# Mutating a minibinder against a Chryseobacterium protein

The target is a cyclic nucleotide-binding domain-containing protein from Chryseobacterium, or possibly one domain of it. The binder is a 63-residue minibinder. All structures and outcomes here are computed, and none has been measured in an experiment.

Target sequence: METLIKSILQHVPLSPEEIAACKSFWTEKILEKGDFLLRNGEVCRYDSYIISGVVKAFCINEENGNEEILFLAIDHWWATDIASFSKQKPSIYNIQAVEKTKLLQISHQSFQKMLREKLIWFNRIYFFS

Starting binder sequence: SPFPLFFLSPDNFEILVLVMKYKEAGDDEKKKEEIKDEIYKLYMKEHPDRDDIIKEFLKELDN

Co-folded model of the target and the binder:
Amino acid sequence: METLIKSILQHVPLSPEEIAACKSFWTEKILEKGDFLLRNGEVCRYDSYIISGVVKAFCINEENGNEEILFLAIDHWWATDIASFSKQKPSIYNIQAVEKTKLLQISHQSFQKMLREKLIWFNRIYFFS
Amino acid sequence: SPFPLFFLSPDNFEILVLVMKYKEAGDDEKKKEEIKDEIYKLYMKEHPDRDDIIKEFLKELDN
Repeated sequence: METLIKSILQHVPLSPEEIAACKSFWTEKILEKGDFLLRNGEVCRYDSYIISGVVKAFCINEENGNEEILFLAIDHWWATDIASFSKQKPSIYNIQAVEKTKLLQISHQSFQKMLREKLIWFNRIYFFS
Repeated sequence: SPFPLFFLSPDNFEILVLVMKYKEAGDDEKKKEEIKDEIYKLYMKEHPDRDDIIKEFLKELDN
């Protein structure tokens, strides 16, 4: 949790009350080695932050059935199909734990609720890209 | 569309672009080695303790 909050605070100043509210939107999830966080064809319902562990993102080549790896996500990285999460449309790839992985997740519904309650600080983050 | 960009690791995006360039390089083995070296450096910058997993990922690019 603290590394996620630190990352947010680099972009937006938050009061102690705002930090507590921000923390309330996130839930912990544990993936065992080989567990899927996301499967191709599913809607990505969660934005996921890695506290510790490793996941791989890959697609299946329809011509030969082989896995084509896209990236690894490791400690303090995001493990999300952001296009699928944002648009709530089926994902084009898989995300699978390579080892035991601890995540912090926010659902799409909770993310929208967080934006409605914290709109002012969200606009500030938007302009630092 | 108003994405909060801090929910996206800039390094994840850079890795994905490099992987696409790797797959597009075809038979240009020199370019492929340069791209793998660049990917390796990006991961090792923040995760020097993960050398074995990063090298495994680089081997899987050849699939």

The binder's opening loop lays Phe3, Phe6 and Phe7 on a largely hydrophobic target surface that includes Ile8, Trp26, Trp78, Ile82 and Phe111. Binder Ser9 and Asn12 hydrogen-bond to the backbone of target Trp78, while Tyr43, from the second helix, does so to the backbone of target Leu72. Binder His47 and Arg50 meet target Asp75, and Arg50 also forms a salt bridge with target Glu99. From the third helix, Phe57 covers the target strand running from Ile69 to Leu72.

Each mutant is made from the best design so far, called the parent, and compared with it. Mutations are always in the binder.

## Phe3 to Leu, Ser9 to Trp

Problem: After Phe3 to Leu and Ser9 to Trp, how well does this binder bind?

Solution: Probably about as well as before, by prediction, so the parent stays. Phe3 rests on target Ile82 and Ser86, whereas the smaller Leu only grazes Ser86. Trp9 trades serine's hydrogen bond and its contact with target Trp77 for packing against target Trp78 and Ile82. The gains and losses may cancel.

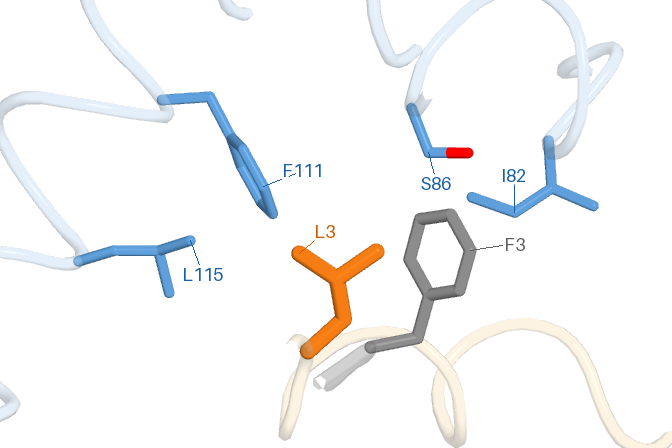
Phe3 to Leu near target Ile82, Ser86, Phe111 and Leu115, with the old side chain gray, the new one orange and target residues blue. Only one of the repeated predictions is pictured each time, with dashes for its possible hydrogen bonds; the text goes by what most predictions agree on, which may be fewer bonds.

## Asp11 to Ile, Ile54 to Leu

Problem: Is the mutant with Asp11 to Ile and Ile54 to Leu a gain or a loss for binding?

Solution: Seemingly a loss, as modelled, and it is dropped. Position 11, in the first helix, lies against target Trp77 either way. Position 54, in the third, loses a faint touch on target Leu72. Binder Phe6 also takes over target Trp26 and Trp78 from Phe7. These changes do not clearly explain the decline.

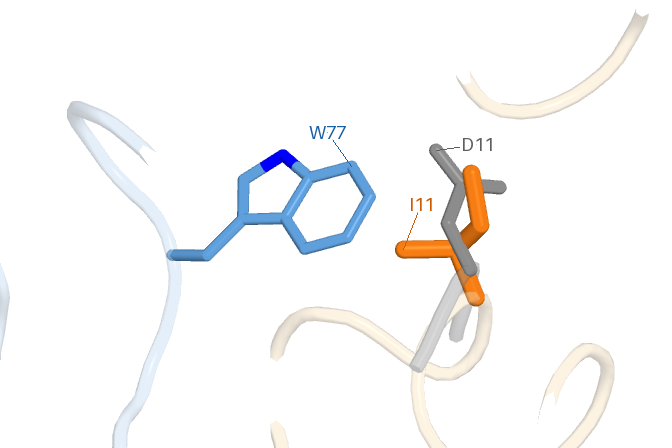
Asp11 to Ile beside target Trp77.

## Pro2 to Lys, His47 to Asp

Problem: If built, would the mutant with Pro2 to Lys and His47 to Asp beat the parent?

Solution: Probably not; it is predicted to fall short. Pro2 has little contact to lose, but loop residue His47 packs against target Ile74 and Asp75 and hydrogen-bonds to Trp77 and the Asp75 backbone. Asp47 gives these up and puts a negative charge near target Asp75. Repulsion is a plausible cause, though the mutations are not separated.

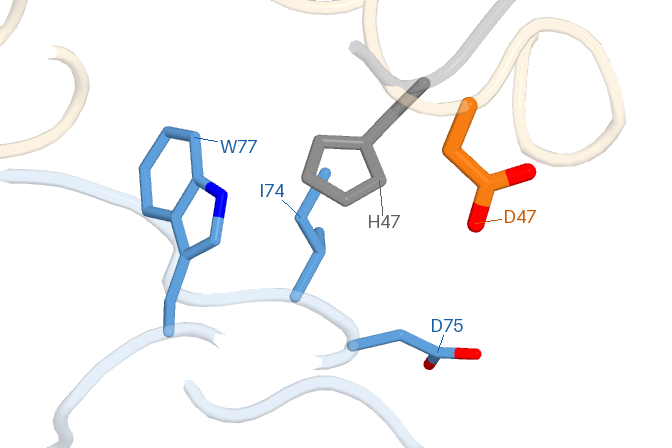
His47 to Asp near target Ile74, Asp75 and Trp77.

## Pro4 to Lys, Leu8 to Ile

Problem: How should the mutant with Pro4 to Lys and Leu8 to Ile rank against the parent?

Solution: Level with it in predicted binding, so neither mutation is kept. Position 4 has no lasting contact before or after, and Ile8 loses only leucine's light brush with target Trp78 and Ile82. These loop positions appear to contribute little here.

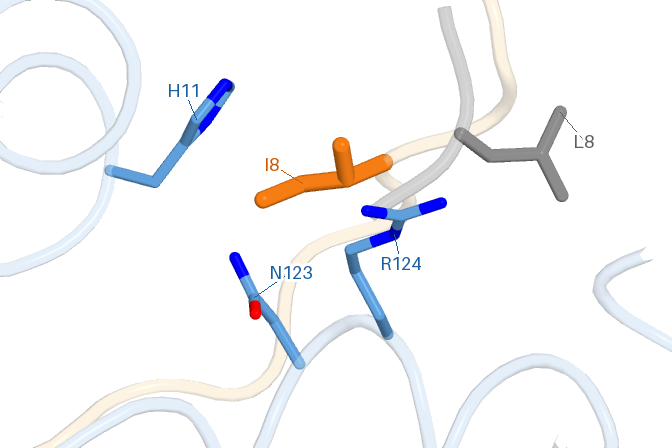
Leu8 to Ile near target His11, Asn123 and Arg124, with the old binder laid onto the new pose.

## Tyr43 to Trp, Arg50 to Met

Problem: After Tyr43 to Trp and Arg50 to Met, how well does this binder bind?

Solution: Probably far less well, according to the prediction, and the parent stands. Tyr43 lies against target Leu72, Ile74 and Trp77, while Arg50 pairs with target Asp75 and Glu99. The mutant cannot be placed with confidence, so its contacts are unknown. Uncharged Met cannot form salt bridges, and bulky Trp may crowd the site; either or both could be responsible.

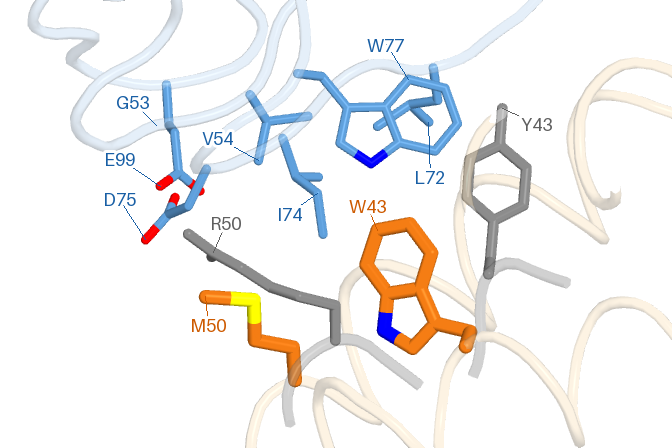
Tyr43 to Trp and Arg50 to Met near target Leu72, Ile74, Asp75, Trp77 and Glu99.

## Phe57 to Glu, Glu60 to Pro

Problem: Do Phe57 to Glu and Glu60 to Pro make a gain or a loss for binding?

Solution: Seemingly a loss in the model, and both are discarded. Glu57 forms a salt bridge with target Lys56 and touches Leu72 and Val98, but abandons target Ile69, Leu70 and Phe71. An ion pair may be poor compensation for a ring covering that hydrophobic strand. Pro60 still meets target Ile69, although proline could strain the third helix.

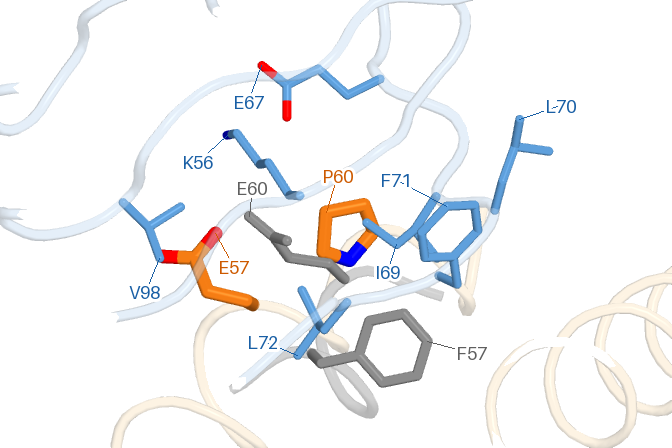
Phe57 to Glu and Glu60 to Pro near target Lys56, Ile69, Phe71, Leu72 and Val98.

## Phe3 to His, Tyr43 to His

Problem: Would a mutant with Phe3 to His and Tyr43 to His outdo the parent?

Solution: Probably not; its computed binding is weaker. His3 keeps target Ile82 but loses Ser86. His43 keeps target Leu72 and Trp77 but loses Ile74 and the backbone hydrogen bond. The pose shifts, and binder Phe6 and Phe7 shed contacts too. Polar histidine may suit these greasy surfaces poorly, but neither position can be singled out.

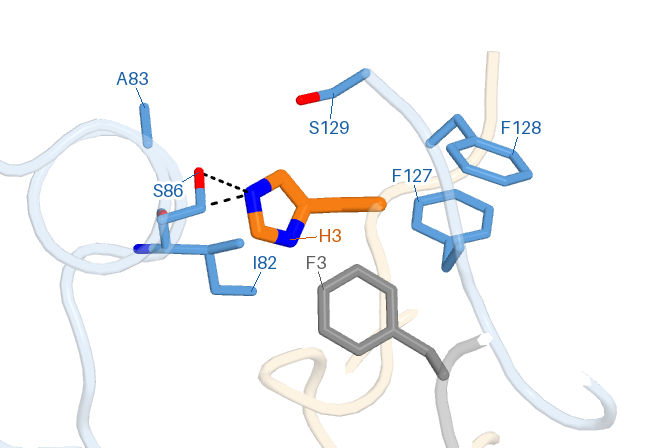
Phe3 to His near target Ile82, Ser86 and Phe128, with the old binder laid onto the new pose.

## Phe6 to Trp, Leu8 to Ile

Problem: Where does the mutant with Phe6 to Trp and Leu8 to Ile rank against the parent?

Solution: Level with it in the prediction, so the parent remains. Trp6 retains phenylalanine's contacts and adds target Trp78, Trp121, Phe122 and Ile125, while binder Ile8 settles against target Ile82. The larger ring fits, but the contacts do not explain why it brings no advantage.

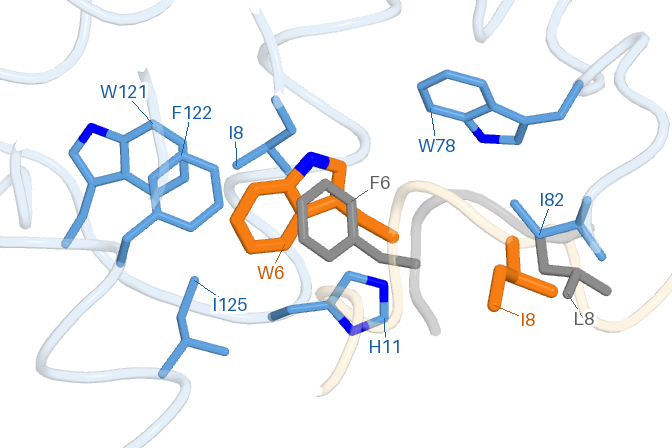
Phe6 to Trp and Leu8 to Ile among target Ile8, His11, Trp78, Ile82, Trp121 and Phe122.

## Ser9 to Pro, Asn12 to Gln

Problem: After Ser9 to Pro and Asn12 to Gln, how well does this binder bind?

Solution: Probably better than before, by prediction, and this mutant becomes the parent. Pro9 stays against target Trp77 but forfeits serine's hydrogen bond. The longer Gln12 preserves the bond to the target Trp78 backbone and leaves target Phe71, which binder Leu16 now touches. Proline may stiffen the entry to the first helix while glutamine holds the polar anchor, but the credit belongs to the pair.

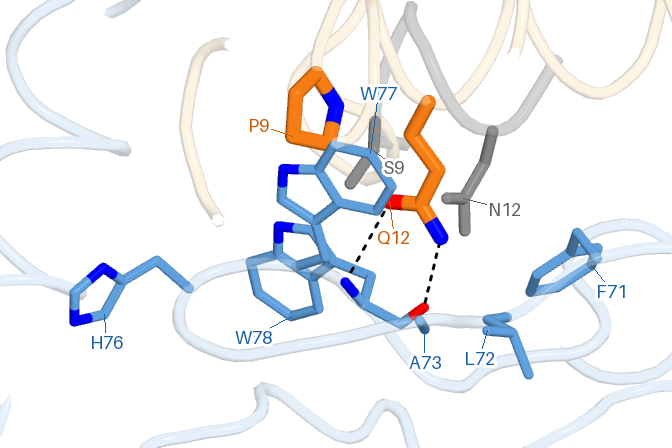
Ser9 to Pro and Asn12 to Gln near target Phe71, Trp77 and Trp78.

## Ile15 to Thr, Phe57 to Leu

Problem: Are Ile15 to Thr and Phe57 to Leu together a gain or a loss?

Solution: Seemingly a loss for predicted binding, and neither is kept. Thr15, in the first helix, touches target Trp77 as Ile does, but with less hydrophobic surface. Leu57 holds target Leu72 and reaches Val98, yet loses Ile69 and Phe71, as Glu57 does. This hints that position 57 needs a broad ring as well as hydrophobicity.

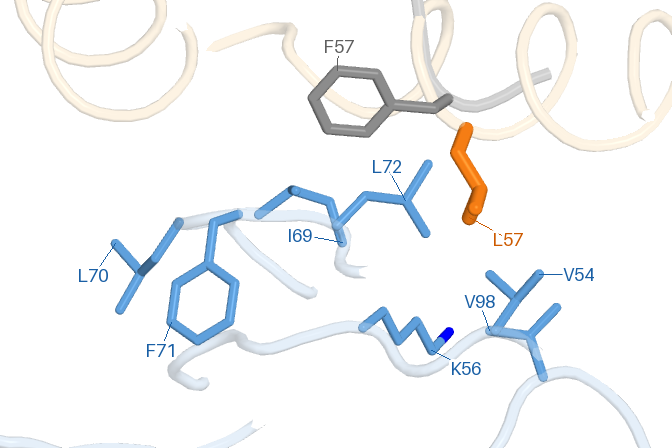
Phe57 to Leu near target Ile69, Phe71, Leu72 and Val98.

## Ile15 to Phe, Tyr43 to Leu

Problem: If built, would the mutant with Ile15 to Phe and Tyr43 to Leu beat the parent?

Solution: Most likely, yes, and by a large predicted margin; it becomes the parent. Ile15 touches only target Trp77, whereas Phe15 also reaches Phe71 and Leu72. Leu43 keeps target Trp77 but gives up Leu72, Ile74 and tyrosine's hydrogen bond. The pose shifts, binder Asp11 hydrogen-bonds to target Trp77, and binder Phe6 gains target Trp26 and Trp78. The mutations may be complementary, with the smaller Leu making room for the new ring.

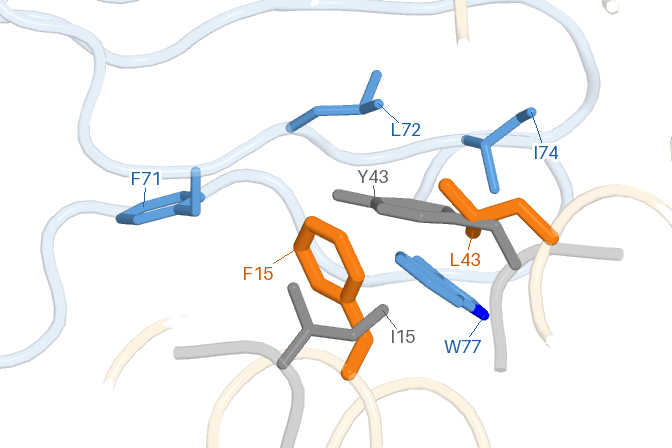
Ile15 to Phe and Tyr43 to Leu among target Phe71, Leu72, Ile74 and Trp77.

## Leu8 to Phe, Phe57 to Pro

Problem: How should the mutant with Leu8 to Phe and Phe57 to Pro rank against the parent?

Solution: Far below it in predicted binding, so it is set aside. Phe8 exchanges target Trp78 and Arg124 for Ile82. Pro57 loses target Ile69 and Phe71 and, lacking a backbone NH, may distort the third helix. The pose moves, pulling binder Phe6 off target Ile8, Trp26 and Trp78. A new salt bridge from binder Lys23 to target Glu68 apparently cannot compensate.

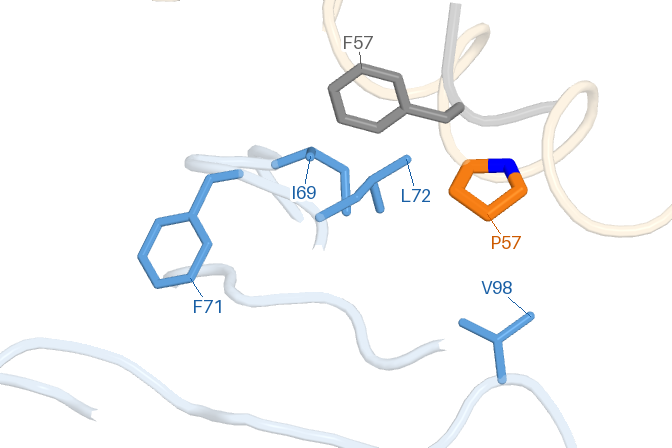
Phe57 to Pro near target Ile69, Phe71, Leu72 and Val98.

## Leu5 to Thr, Phe15 to Leu

Problem: After Leu5 to Thr and Phe15 to Leu, how well does this binder bind?

Solution: Probably less well than before, as computed, and the parent stays. In the opening loop, Thr5 loses leucine's packing against target Ile82 and Phe85. Leu15 keeps target Leu72 and Trp77 but no longer reaches Phe71. Either loss of hydrophobic contact could matter.

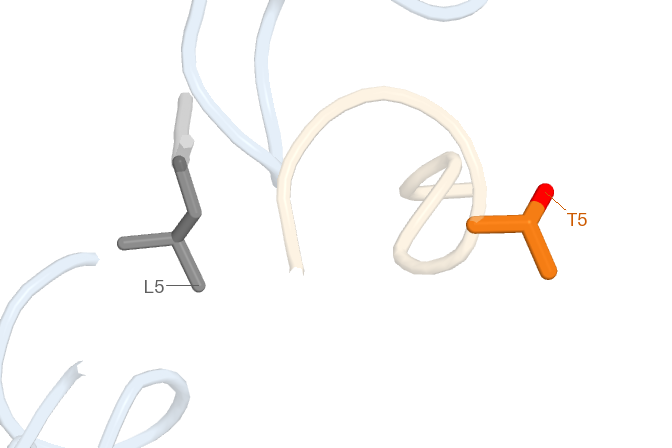
Leu5 to Thr, with the old binder laid onto the new pose and no target residue near enough to draw.

## Pro4 to Ala, Leu5 to Ser

Problem: Is the mutant with Pro4 to Ala and Leu5 to Ser a gain or a loss?

Solution: Seemingly neither; the prediction is a wash, and the parent is retained. Ala4 leaves target Phe111, Ser5 leaves target Ile82 and Phe85, and the shifted pose costs binder Phe6 some packing. Such tolerance suggests that these loop contacts carry little weight.

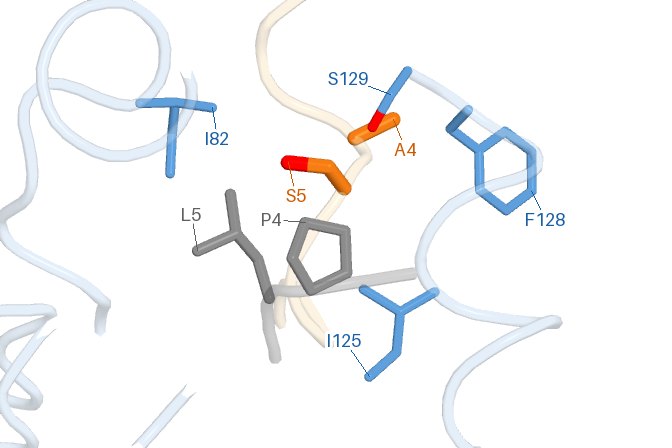
Pro4 to Ala and Leu5 to Ser near target Ile82, Ile125 and Phe128, with the old binder laid onto the new pose.

## Leu5 to Ser, Glu60 to Asp

Problem: Would a mutant with Leu5 to Ser and Glu60 to Asp outdo the parent?

Solution: Probably not; they are expected to be even. Ser5 again loses its target contacts, while the shorter Asp60 still lies against target Ile69. Since position 5 tolerates a small polar residue, the decline with Thr5 and Leu15 more likely comes from removing Phe15.

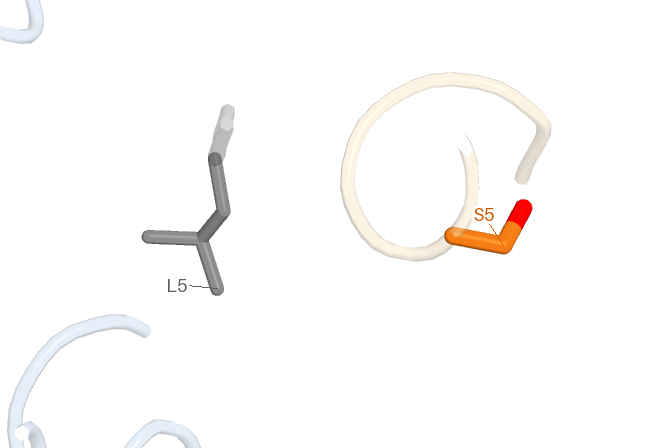
Leu5 to Ser, with the old binder laid onto the new pose and no target residue within drawing range.

## Leu5 to Val, Leu8 to Phe

Problem: Where does the mutant with Leu5 to Val and Leu8 to Phe rank against the parent?

Solution: Level with it in modelled binding, so neither mutation is adopted. Val5 keeps target Ile82 but loses Phe85. Phe8 keeps target Trp78 and swaps Arg124 for Ile82. Its acceptance here points to Pro57 as the likelier cause of the steep fall when Phe8 and Pro57 are combined.

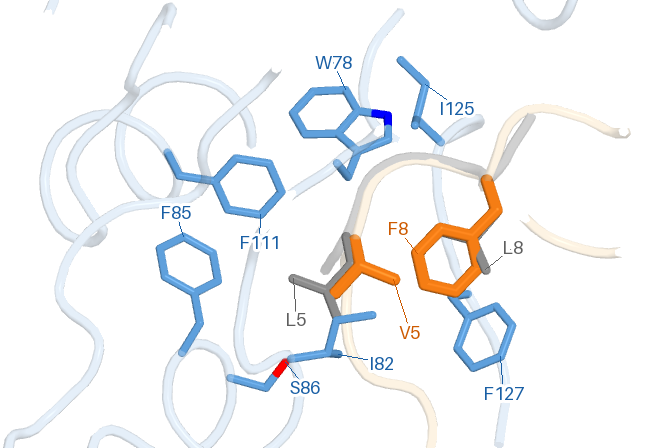
Leu5 to Val and Leu8 to Phe near target Trp78, Ile82 and Phe85.

## Phe3 to Val, Phe6 to Leu

Problem: After Phe3 to Val and Phe6 to Leu, how well does this binder bind?

Solution: Probably about as well as before, by prediction, and the parent stays. Position 3 has no stable contact in either design. Phe6 nestles among target Ile8, Trp26, Trp78, Phe111, Ile120 and Phe122 and hydrogen-bonds through its backbone to target Arg124. In the shifted pose, Leu6 merely grazes target His11 and Ile125. The contacts do not explain why this costs so little.

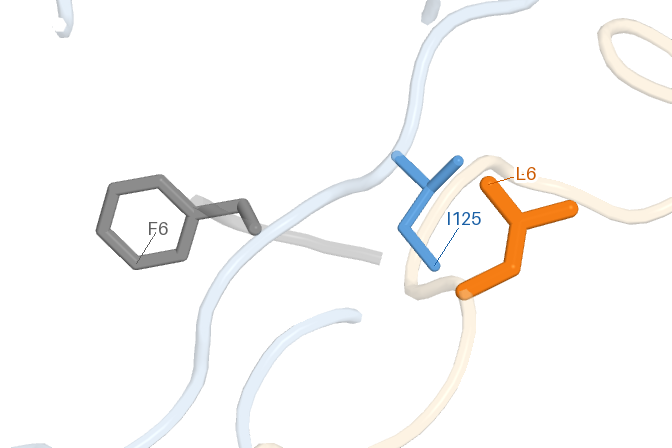
Phe6 to Leu near target Ile125, with the old binder laid onto the new pose.

## What the target wants

The best design carries Ser9 to Pro, Asn12 to Gln, Ile15 to Phe and Tyr43 to Leu. It is predicted to bind far better than the start, with a confidently modelled interface.

Final binder sequence: SPFPLFFLPPDQFEFLVLVMKYKEAGDDEKKKEEIKDEIYKLLMKEHPDRDDIIKEFLKELDN

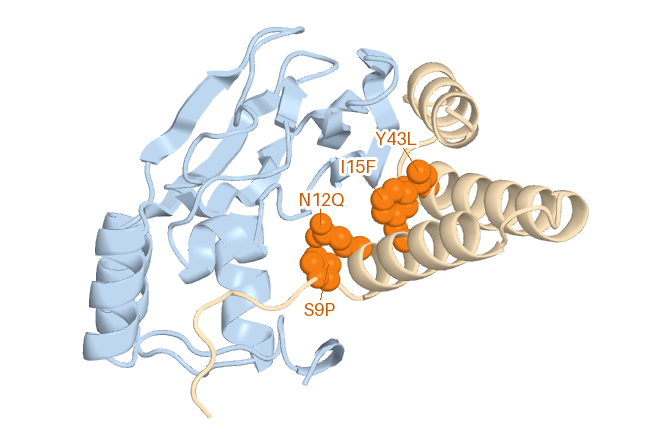
The final complex, with the target pale blue, the binder pale orange and the side chains that differ from the start as orange spheres.

The predictions favor aromatic cover over the target's Ile69 to Leu72 strand and neighboring Trp77. Binder Phe15, partnered by a compact Leu43, and binder Phe57 supply it. Every mutant that replaces either ring falls behind, though always with a second mutation present.

They also favor Pro9 together with Gln12, whose amide can bond to the target Trp78 backbone. Facing the acidic target residues Asp75 and Glu99, they favor keeping His47 and positively charged Arg50. The opening loop is more forgiving: positions 3 to 6 and 8 accept varied side chains, and extra packing there brings no predicted gain.

The predictions argue against an acid at binder position 47, Trp43 combined with Met50, histidines at both 3 and 43, proline within the third helix, and smaller or polar replacements for Phe15 and Phe57.